# A minibinder against the helical face of restriction endonuclease subunit S

## The starting interface

The starting design is a 65-residue minibinder that lays its strands across a largely helical surface of restriction endonuclease subunit S from Gammaproteobacteria.

Target sequence: MDFFEVNSGGTPSKSNLDYWNNGNIPWIKSESCNNKPIYSANNFITEIGLKESSAKLLKPKTTLIALVGATIFKTAFLEFTATTNQNIASIKSKVPDAISDKFIFYYITNLYNKLKLEMNDYGMLNLTTLRQFKVPIPSIKEQKRIISILDKFDTLTNSLSDGLPKEIALRQKQYEYYRDLLLGFDN

Starting binder: MPEFDELARLPLDIDASRISPSVIASLFPEDGDYPSPFFSNGRERVLIFRLRGDRLRIQVAERRR

The two are predicted to dock like this:
């Protein structure tokens, strides 16, 4: 992970209303990590709340991953400037010309089922473990080709909003199969 | 495709009429096959989006050994 910036967030003291009242800085909680891009936040902090806490301002195109809770190992792709609570890690390319941030999002998102099985779920992922993840780095051209295909799948599956719940789940399983195949960088 | 075997494990059939026509047109301007070759798990493969009217089929094939 030497090419990736990896951090966790923070929660301003909830007893200090100056950190929360009339805040305009988005603050993301792990419940927003559902393996999809996010475009808005439900919670906000103030400039003082940001300055006087462990919260960190994140740029757009940052991959978020939930470290604990019901959405553990699920991701989000941050499409706006925001902060997060301490239960979310952020991952961003230090070298975007060689490693696309959207590729990071798709690759980390595809690890969900493997992480659920292999880690035997004690309910927590820590930054030390996260920093040890090995992300394959194909050429930027290959990354862009894979992203283009996966964006098509994402568009198609998200456009089937009027289906039955079992039909939607089947389409999601089929999408996950093809995503795993596309991201198979083994020997 | 004589050098490729279709992987029929999970072909995906989508009723394209349930998707916005503009979304379909942006991805697949006309009926036809849209192959995308890739390399995965040591195998040369091709992912094929096939649009025929309101039927969109997605499948993968891999090179025969």
């Amino acid at each position: 992970m030497d090419f990736f910036e990896v951090n966790s967030g923070g929660t301003p003291s909830k007893s200090n209303l100056d950190y929360w009242n009339n805040g305009n800085i988005p603050w993301i909680k792990s419940e927003s990590c559902n393996n999809k891009p996010i475009y808005s936040a439900n919670n906000f902090i103030t400039e003082i709340g940001l300055k006087e806490s462990s919260a960190k301002l994140l740029k757009p195109k940052t991959t978020l991953i939930a470290l604990v809770g019901a959405t553990i190992f699920k991701t989000a792709f941050l499409e706006f400037t925001a902060t997060t609570n301490q239960n979310i890690a952020s991952i961003k390319s230090k070298v975007p010309d060689a490693i696309s941030d959207k590729f990071i999002f798709y690759y980390i998102t595809n690890l969900y089922n493997k992480l659920k099985l292999e880690m035997n779920d004690y309910g927590m992922l820590n930054l030390t473990t996260l920093r040890q993840f090995k992300v394959p780095i194909p050429s930027i051209k290959e990354q862009k080709r894979i992203i283009s295909i996966l964006d098509k799948f994402d568009t198609l599956t998200n456009s089937l909003s009027d289906g039955l719940p079992k039909e939607i789940a089947l389409r999601q399983k089929q999408y996950e199969y093809y995503r795993d195949l596309l991201l198979g960088f083994d020997n | 495709m004589p050098e490729f075997d279709e992987l029929a494990r999970l072909p995906l059939d989508i009723d394209a009429s349930r998707i916005s026509p503009s979304v379909i047109a942006s991805l697949f301007p006309e009926d036809g096959d849209y192959p995308s070759p890739f390399f995965s798990n040591g195998r040369e493969r091709v992912l094929i989006f096939r649009l025929r009217g309101d039927r969109l089929r997605i499948q993968v094939a891999e090179r025969r050994r």

All structures and outcomes here are computed, and none has been tested by experiment. Residues numbered up to 65 belong to the binder, and those above 100 to the target.

Binder strands 3 to 5 present F38, L47, F49, I58 and V60 to a hydrophobic stretch formed by target I149, F153, L156, Y178, L181 and L182. Alongside, the backbones of L10 and D13 hydrogen-bond to Y178 and R171, while R18 forms salt bridges with D162 and E167. Each round modifies the best design so far, the incumbent, and is judged against it.

## Strand 3 and the central sheet

Round 1 changes S to M at position 36, which is predicted to be advantageous. The serine on strand 3 meets only I149, whereas methionine also reaches S148 and K152. Its long, flexible side chain probably covers more of this helix, including the nonpolar stem of the lysine. M36 is carried forward.

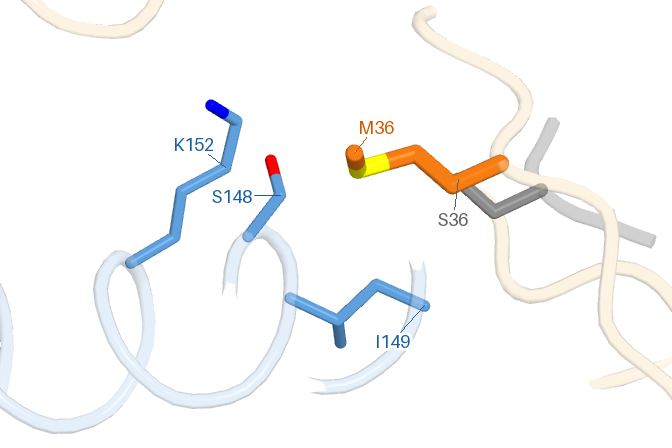
S to M at position 36 beside target S148, I149 and K152, with the old side chain gray, the new one orange and target residues blue. Only one of the repeated predictions is pictured each time, with dashes for its possible hydrogen bonds; the discussion ignores those that don't recur across predictions.

Round 2 combines L to H at position 10, F to M at 39 and V to L at 60, and outperforms the incumbent in silico. H10 keeps the loop's backbone hydrogen bond to Y178 and rests against Y177, a contact the leucine lacks after round 1. M39 adds packing to its backbone bond with E142. L60 retains L181 but leaves Y178, which L47 picks up, and S40 and N41 lose their backbone-directed bonds. All three changes are kept, though none can be credited alone.

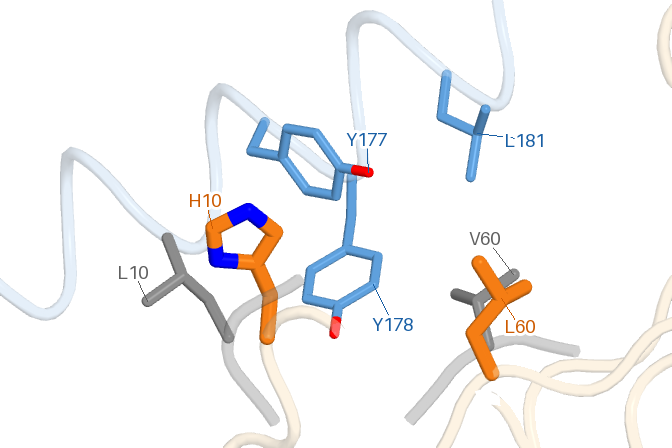
L to H at position 10 and V to L at 60, with target Y177, Y178 and L181.

In round 3, I to F at position 19, M to F at 39 and L to F at 47 make predicted binding much weaker. F19 adds L156, and F47 adds I149 and L182, but F39 loses its packing against E142. The pose shifts, parting H10 from Y177 and I14 from L160. The added bulk may displace the binder, so local gains need not improve the whole interface.

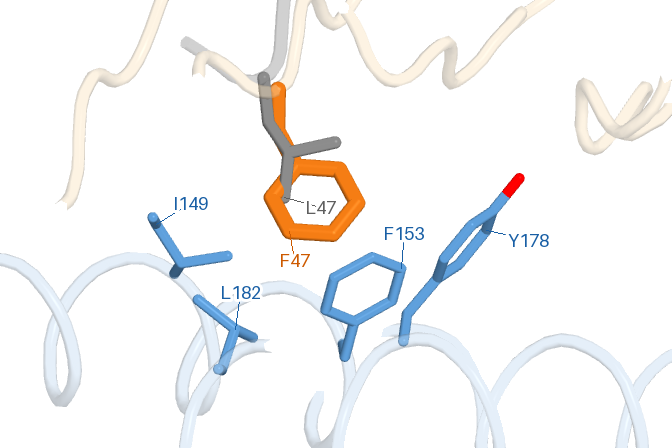
L to F at position 47, with target I149, F153, Y178 and L182.

## The hydrophobic face and its borders

Round 4 introduces L to S at position 12 and F to I at 28, a pair expected to hurt greatly. In the incumbent, L12 on strand 2 lies against R171 and Q174, and loop residue F28 against K152. The variant cannot be placed reliably, so its contacts are unknown. Reduced nonpolar cover at either site is a plausible cause.

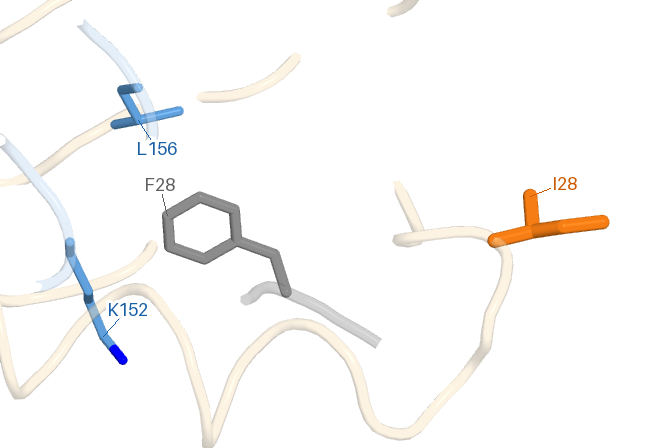
F to I at position 28, overlaid on the earlier pose, with target K152 and L156.

Round 5 makes M to L at position 36, S to G at 40, L to K at 47 and L to F at 60. The result is far inferior by the score, and its pose is uncertain. S40 only grazes L181, but the other replaced residues all pack against the target. Lysine is a natural suspect, since it puts a charge where L47 meets the rings of F153 and Y178.

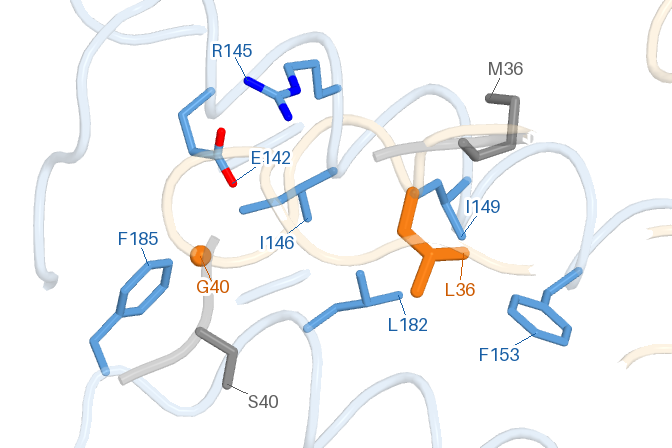
M to L at position 36 and S to G at 40, overlaid on the earlier pose, near target R145, I149, F153 and L182.

With D to E at position 15, M to R at 36 and F to Y at 38, round 6 underperforms severely in silico. No dependable pose emerges. D15 is marginal to the interface, but arginine at 36 could repel K152, and tyrosine could force a hydroxyl among I149, L181 and L182, where F38 sits.

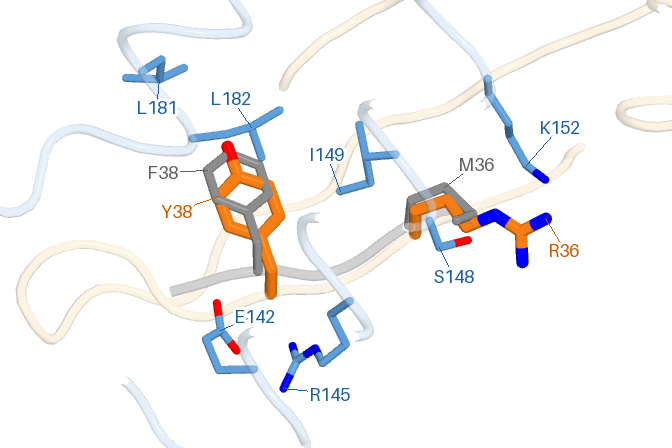
F to Y at position 38 and M to R at 36, overlaid on the earlier pose, near target I149, K152, L181 and L182.

Round 7 pairs F to A at position 28 with L to R at 60 and is predicted to be highly damaging. The binder's placement is again unresolved. Alanine removes the ring that meets K152, and arginine brings a charge to the nonpolar contact with L181; either could be responsible. The round 2 design remains the incumbent.

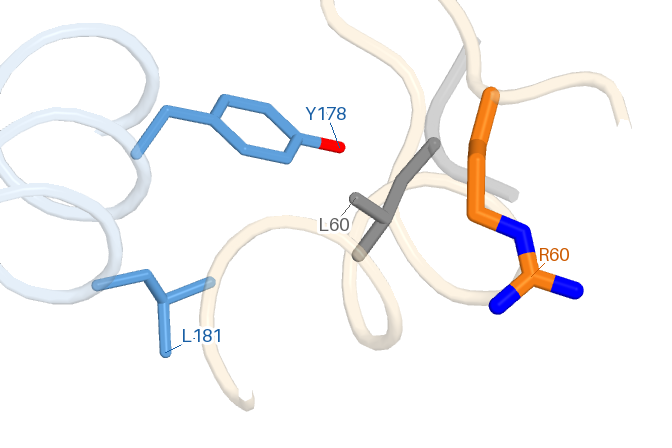
L to R at position 60, with target Y178 and L181.

## Strand 2 and the edge near E142

Round 8 changes R to E at position 9 and L to I at 12, and predicted binding is stronger. Position 9 only brushes the target with either residue. I12 keeps Q174 and trades R171 for Y178, suggesting that its branched shape suits the tyrosine ring. H10 also gains packing against Y178 and I14 against R171, while I19 loses S159. Both changes enter the incumbent.

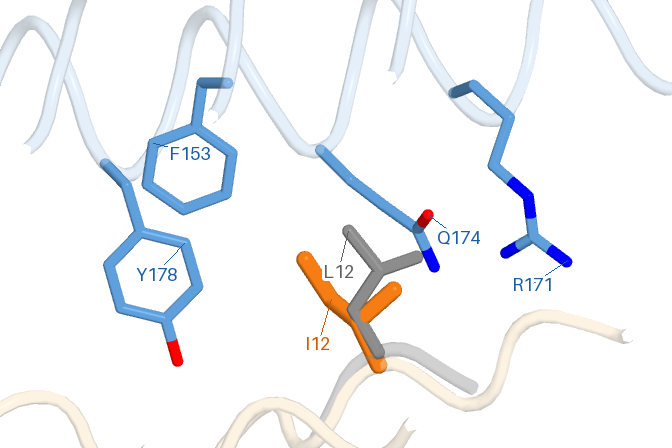
L to I at position 12, with target F153, R171, Q174 and Y178.

Round 9 tests M to F at position 39 alone, and the change is predicted to be tolerated, with no clear gain. Both residues lie against E142 and bond to it through the backbone, which may explain the indifference. S40 gains contact with L181 as P37 loses R145. M39 stays, and the result suggests that round 3 suffers mainly from its other changes.

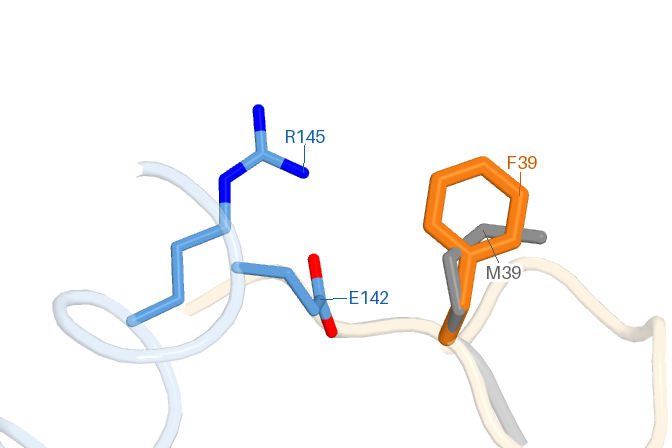
M to F at position 39, with target E142 and R145.

## Strand 4 and its neighbours

Round 10 brings P to E at position 2, S to D at 20, V to A at 46 and L to V at 47, and is superior by the score. Only position 47 has steady target contact. Valine there keeps F153 and Y178 and adds I149, while I58 gains Y178 and E44 forms a salt bridge with R145. The smaller side chain may let the sheet settle more snugly, although the packing gained by H10 and I14 in round 8 lapses. All four changes are adopted.

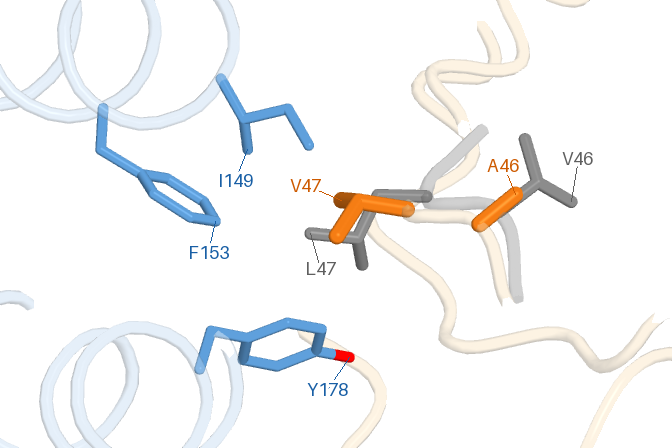
L to V at position 47 and V to A at 46, with target I149, F153 and Y178.

Round 11 applies L to S at position 7, M to F at 39, V to L at 47 and L to P at 60, which together are expected to hurt. Position 7 stays clear of the target, and F39 retains only its backbone bond. L47 loses I149, P60 loses L181, and I58 leaves Y178. Proline may also distort strand 5. New hydrogen bonds from E9 to Y177 and Y178 apparently do not compensate.

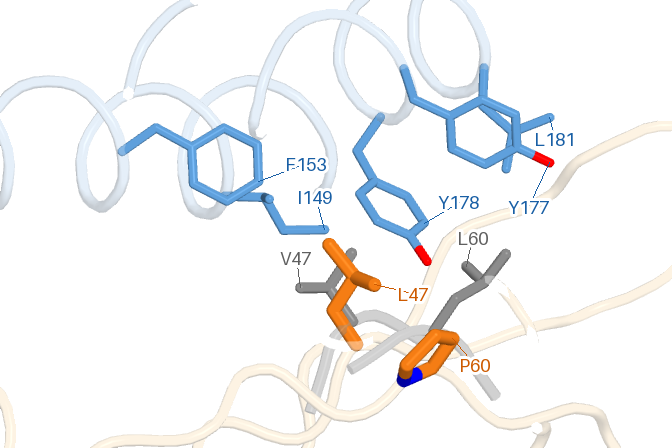
V to L at position 47 and L to P at 60, with target I149, F153, Y177, Y178 and L181.

Round 12, with E to K at position 9, H to N at 10 and V to L at 47, underperforms in silico. K9 remains peripheral, and N10 adds a hydrogen bond to Y177. However, L47 again gives up I149, I58 again leaves Y178, and F49 loses F153. The recurrence supports a preference for valine at 47, without isolating it.

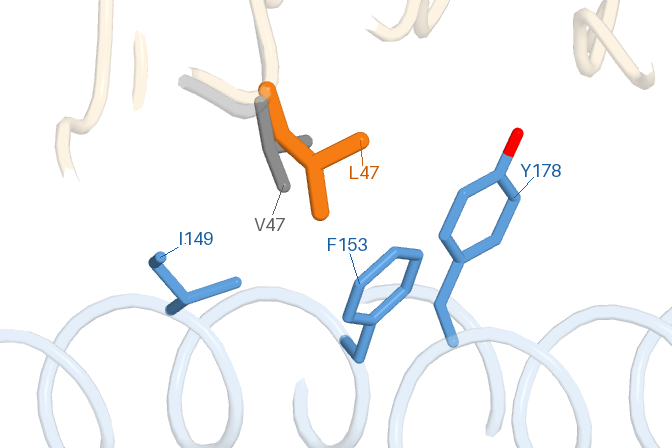
V to L at position 47, with target I149, F153 and Y178.

## The surface around F153 and I149

Round 13 combines I to L at position 12, P to Y at 37, I to F at 58 and L to I at 60. Predicted binding is far weaker, with no trustworthy pose. Leucine at 12 is compatible with earlier incumbents, so it is an unlikely sole cause. The new rings may crowd the sites where P37 meets R145 and I58 meets F153 and Y178.

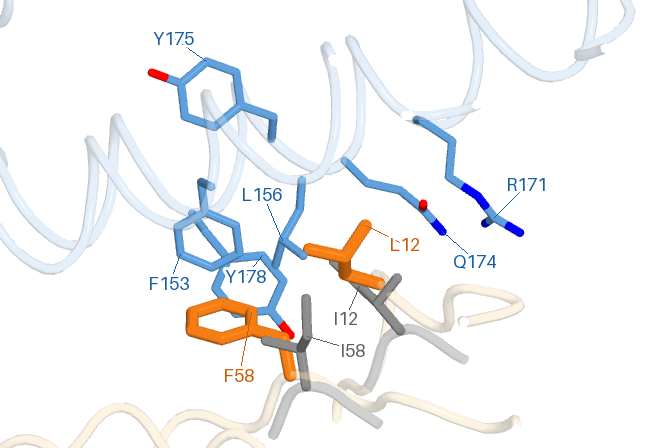
I to L at position 12 and I to F at 58, near target F153, R171, Q174 and Y178.

In round 14, I to L at position 14, R to K at 18 and F to W at 49 leave predicted binding essentially unchanged. W49 preserves the contacts with K152, F153 and L156, so this site seems to have room for a larger ring. L14 settles against R171, and L27 and F28 gain K152, but K18 lacks the arginine's salt bridge to E167. Gains and losses may cancel, and the incumbent stands.

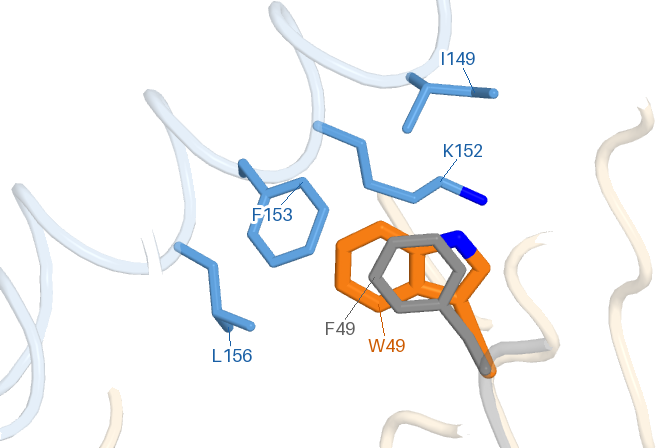
F to W at position 49, with target I149, K152, F153 and L156.

Round 15 changes M to V at position 36 and F to D at 38, and is far inferior by the score. The complex has no reliable arrangement. Valine lacks methionine's reach across S148, I149 and K152, and aspartate would probably be costly to bury against I149, L181 and L182.

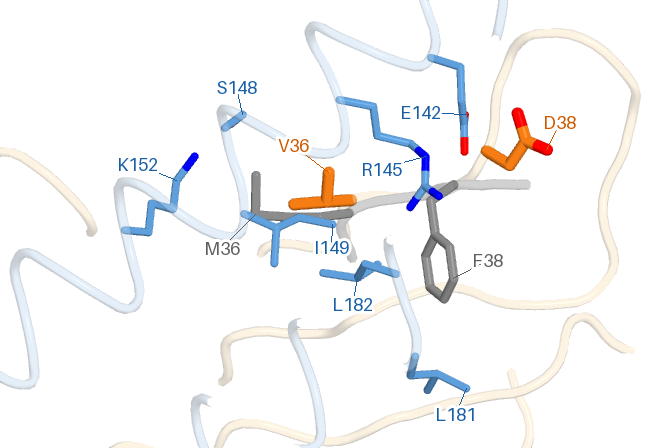
F to D at position 38 and M to V at 36, near target S148, I149, K152, L181 and L182.

Round 16 introduces M to R at position 36, F to M at 38 and V to T at 47, and is predicted to be severely damaging. The pose is too uncertain to assign contacts. All three replaced residues touch I149 in the incumbent, so adding a charge, removing a ring and introducing a hydroxyl may together spoil that patch.

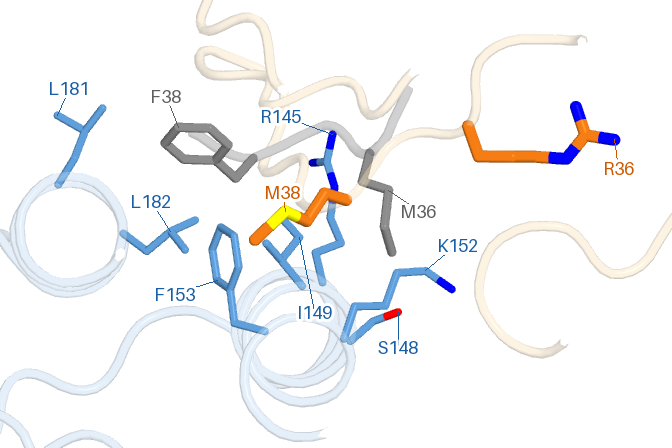
F to M at position 38 and M to R at 36, overlaid on the earlier pose, near target I149, K152, L181 and L182.

## What the target asks of a binder

The best design is that of round 10, which accumulates the changes of rounds 1, 2, 8 and 10. It far outperforms the start in silico, and its interface is predicted with confidence.

Final binder: MEEFDELAEHPIDIDASRIDPSVIASLFPEDGDYPMPFMSNGRERAVIFRLRGDRLRIQLAERRR

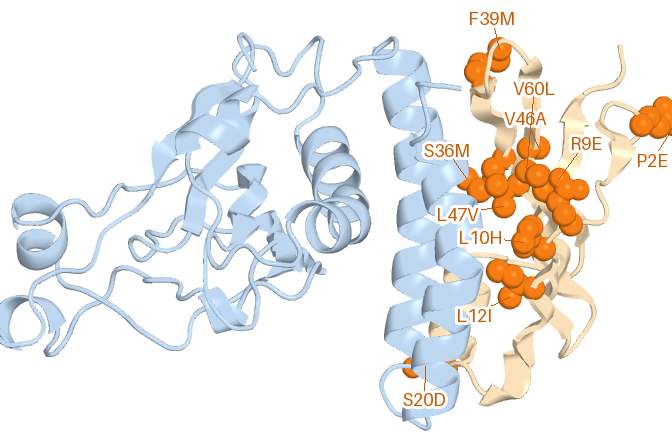
The final complex, with the target pale blue, the binder pale orange and side chains that differ from the start as orange spheres.

The predictions favor a closely fitted nonpolar face over target I149, F153, L156, Y178 and L181. On the binder, this means a long, uncharged methionine at 36, the only gain shown in isolation, with phenylalanine at 38, compact valine at 47, an aromatic ring at 49 and aliphatic residues at 12, 56, 58 and 60. Around this face, backbone hydrogen bonds from positions 10, 13 and 39 and the salt bridges from R18 to E167 and E44 to R145 appear to steady the pose. Position 39 accepts methionine or phenylalanine.

The predictions disfavor combinations that put charged or polar groups at 12, 36, 38, 47 or 60, large rings at 47, 58 or 60, proline at 60, or a smaller residue at 28. These cautions come from grouped changes and so remain inferences. Added contacts, whether from bulkier side chains or peripheral hydrogen bonds, are not expected to help if they disturb the central fit.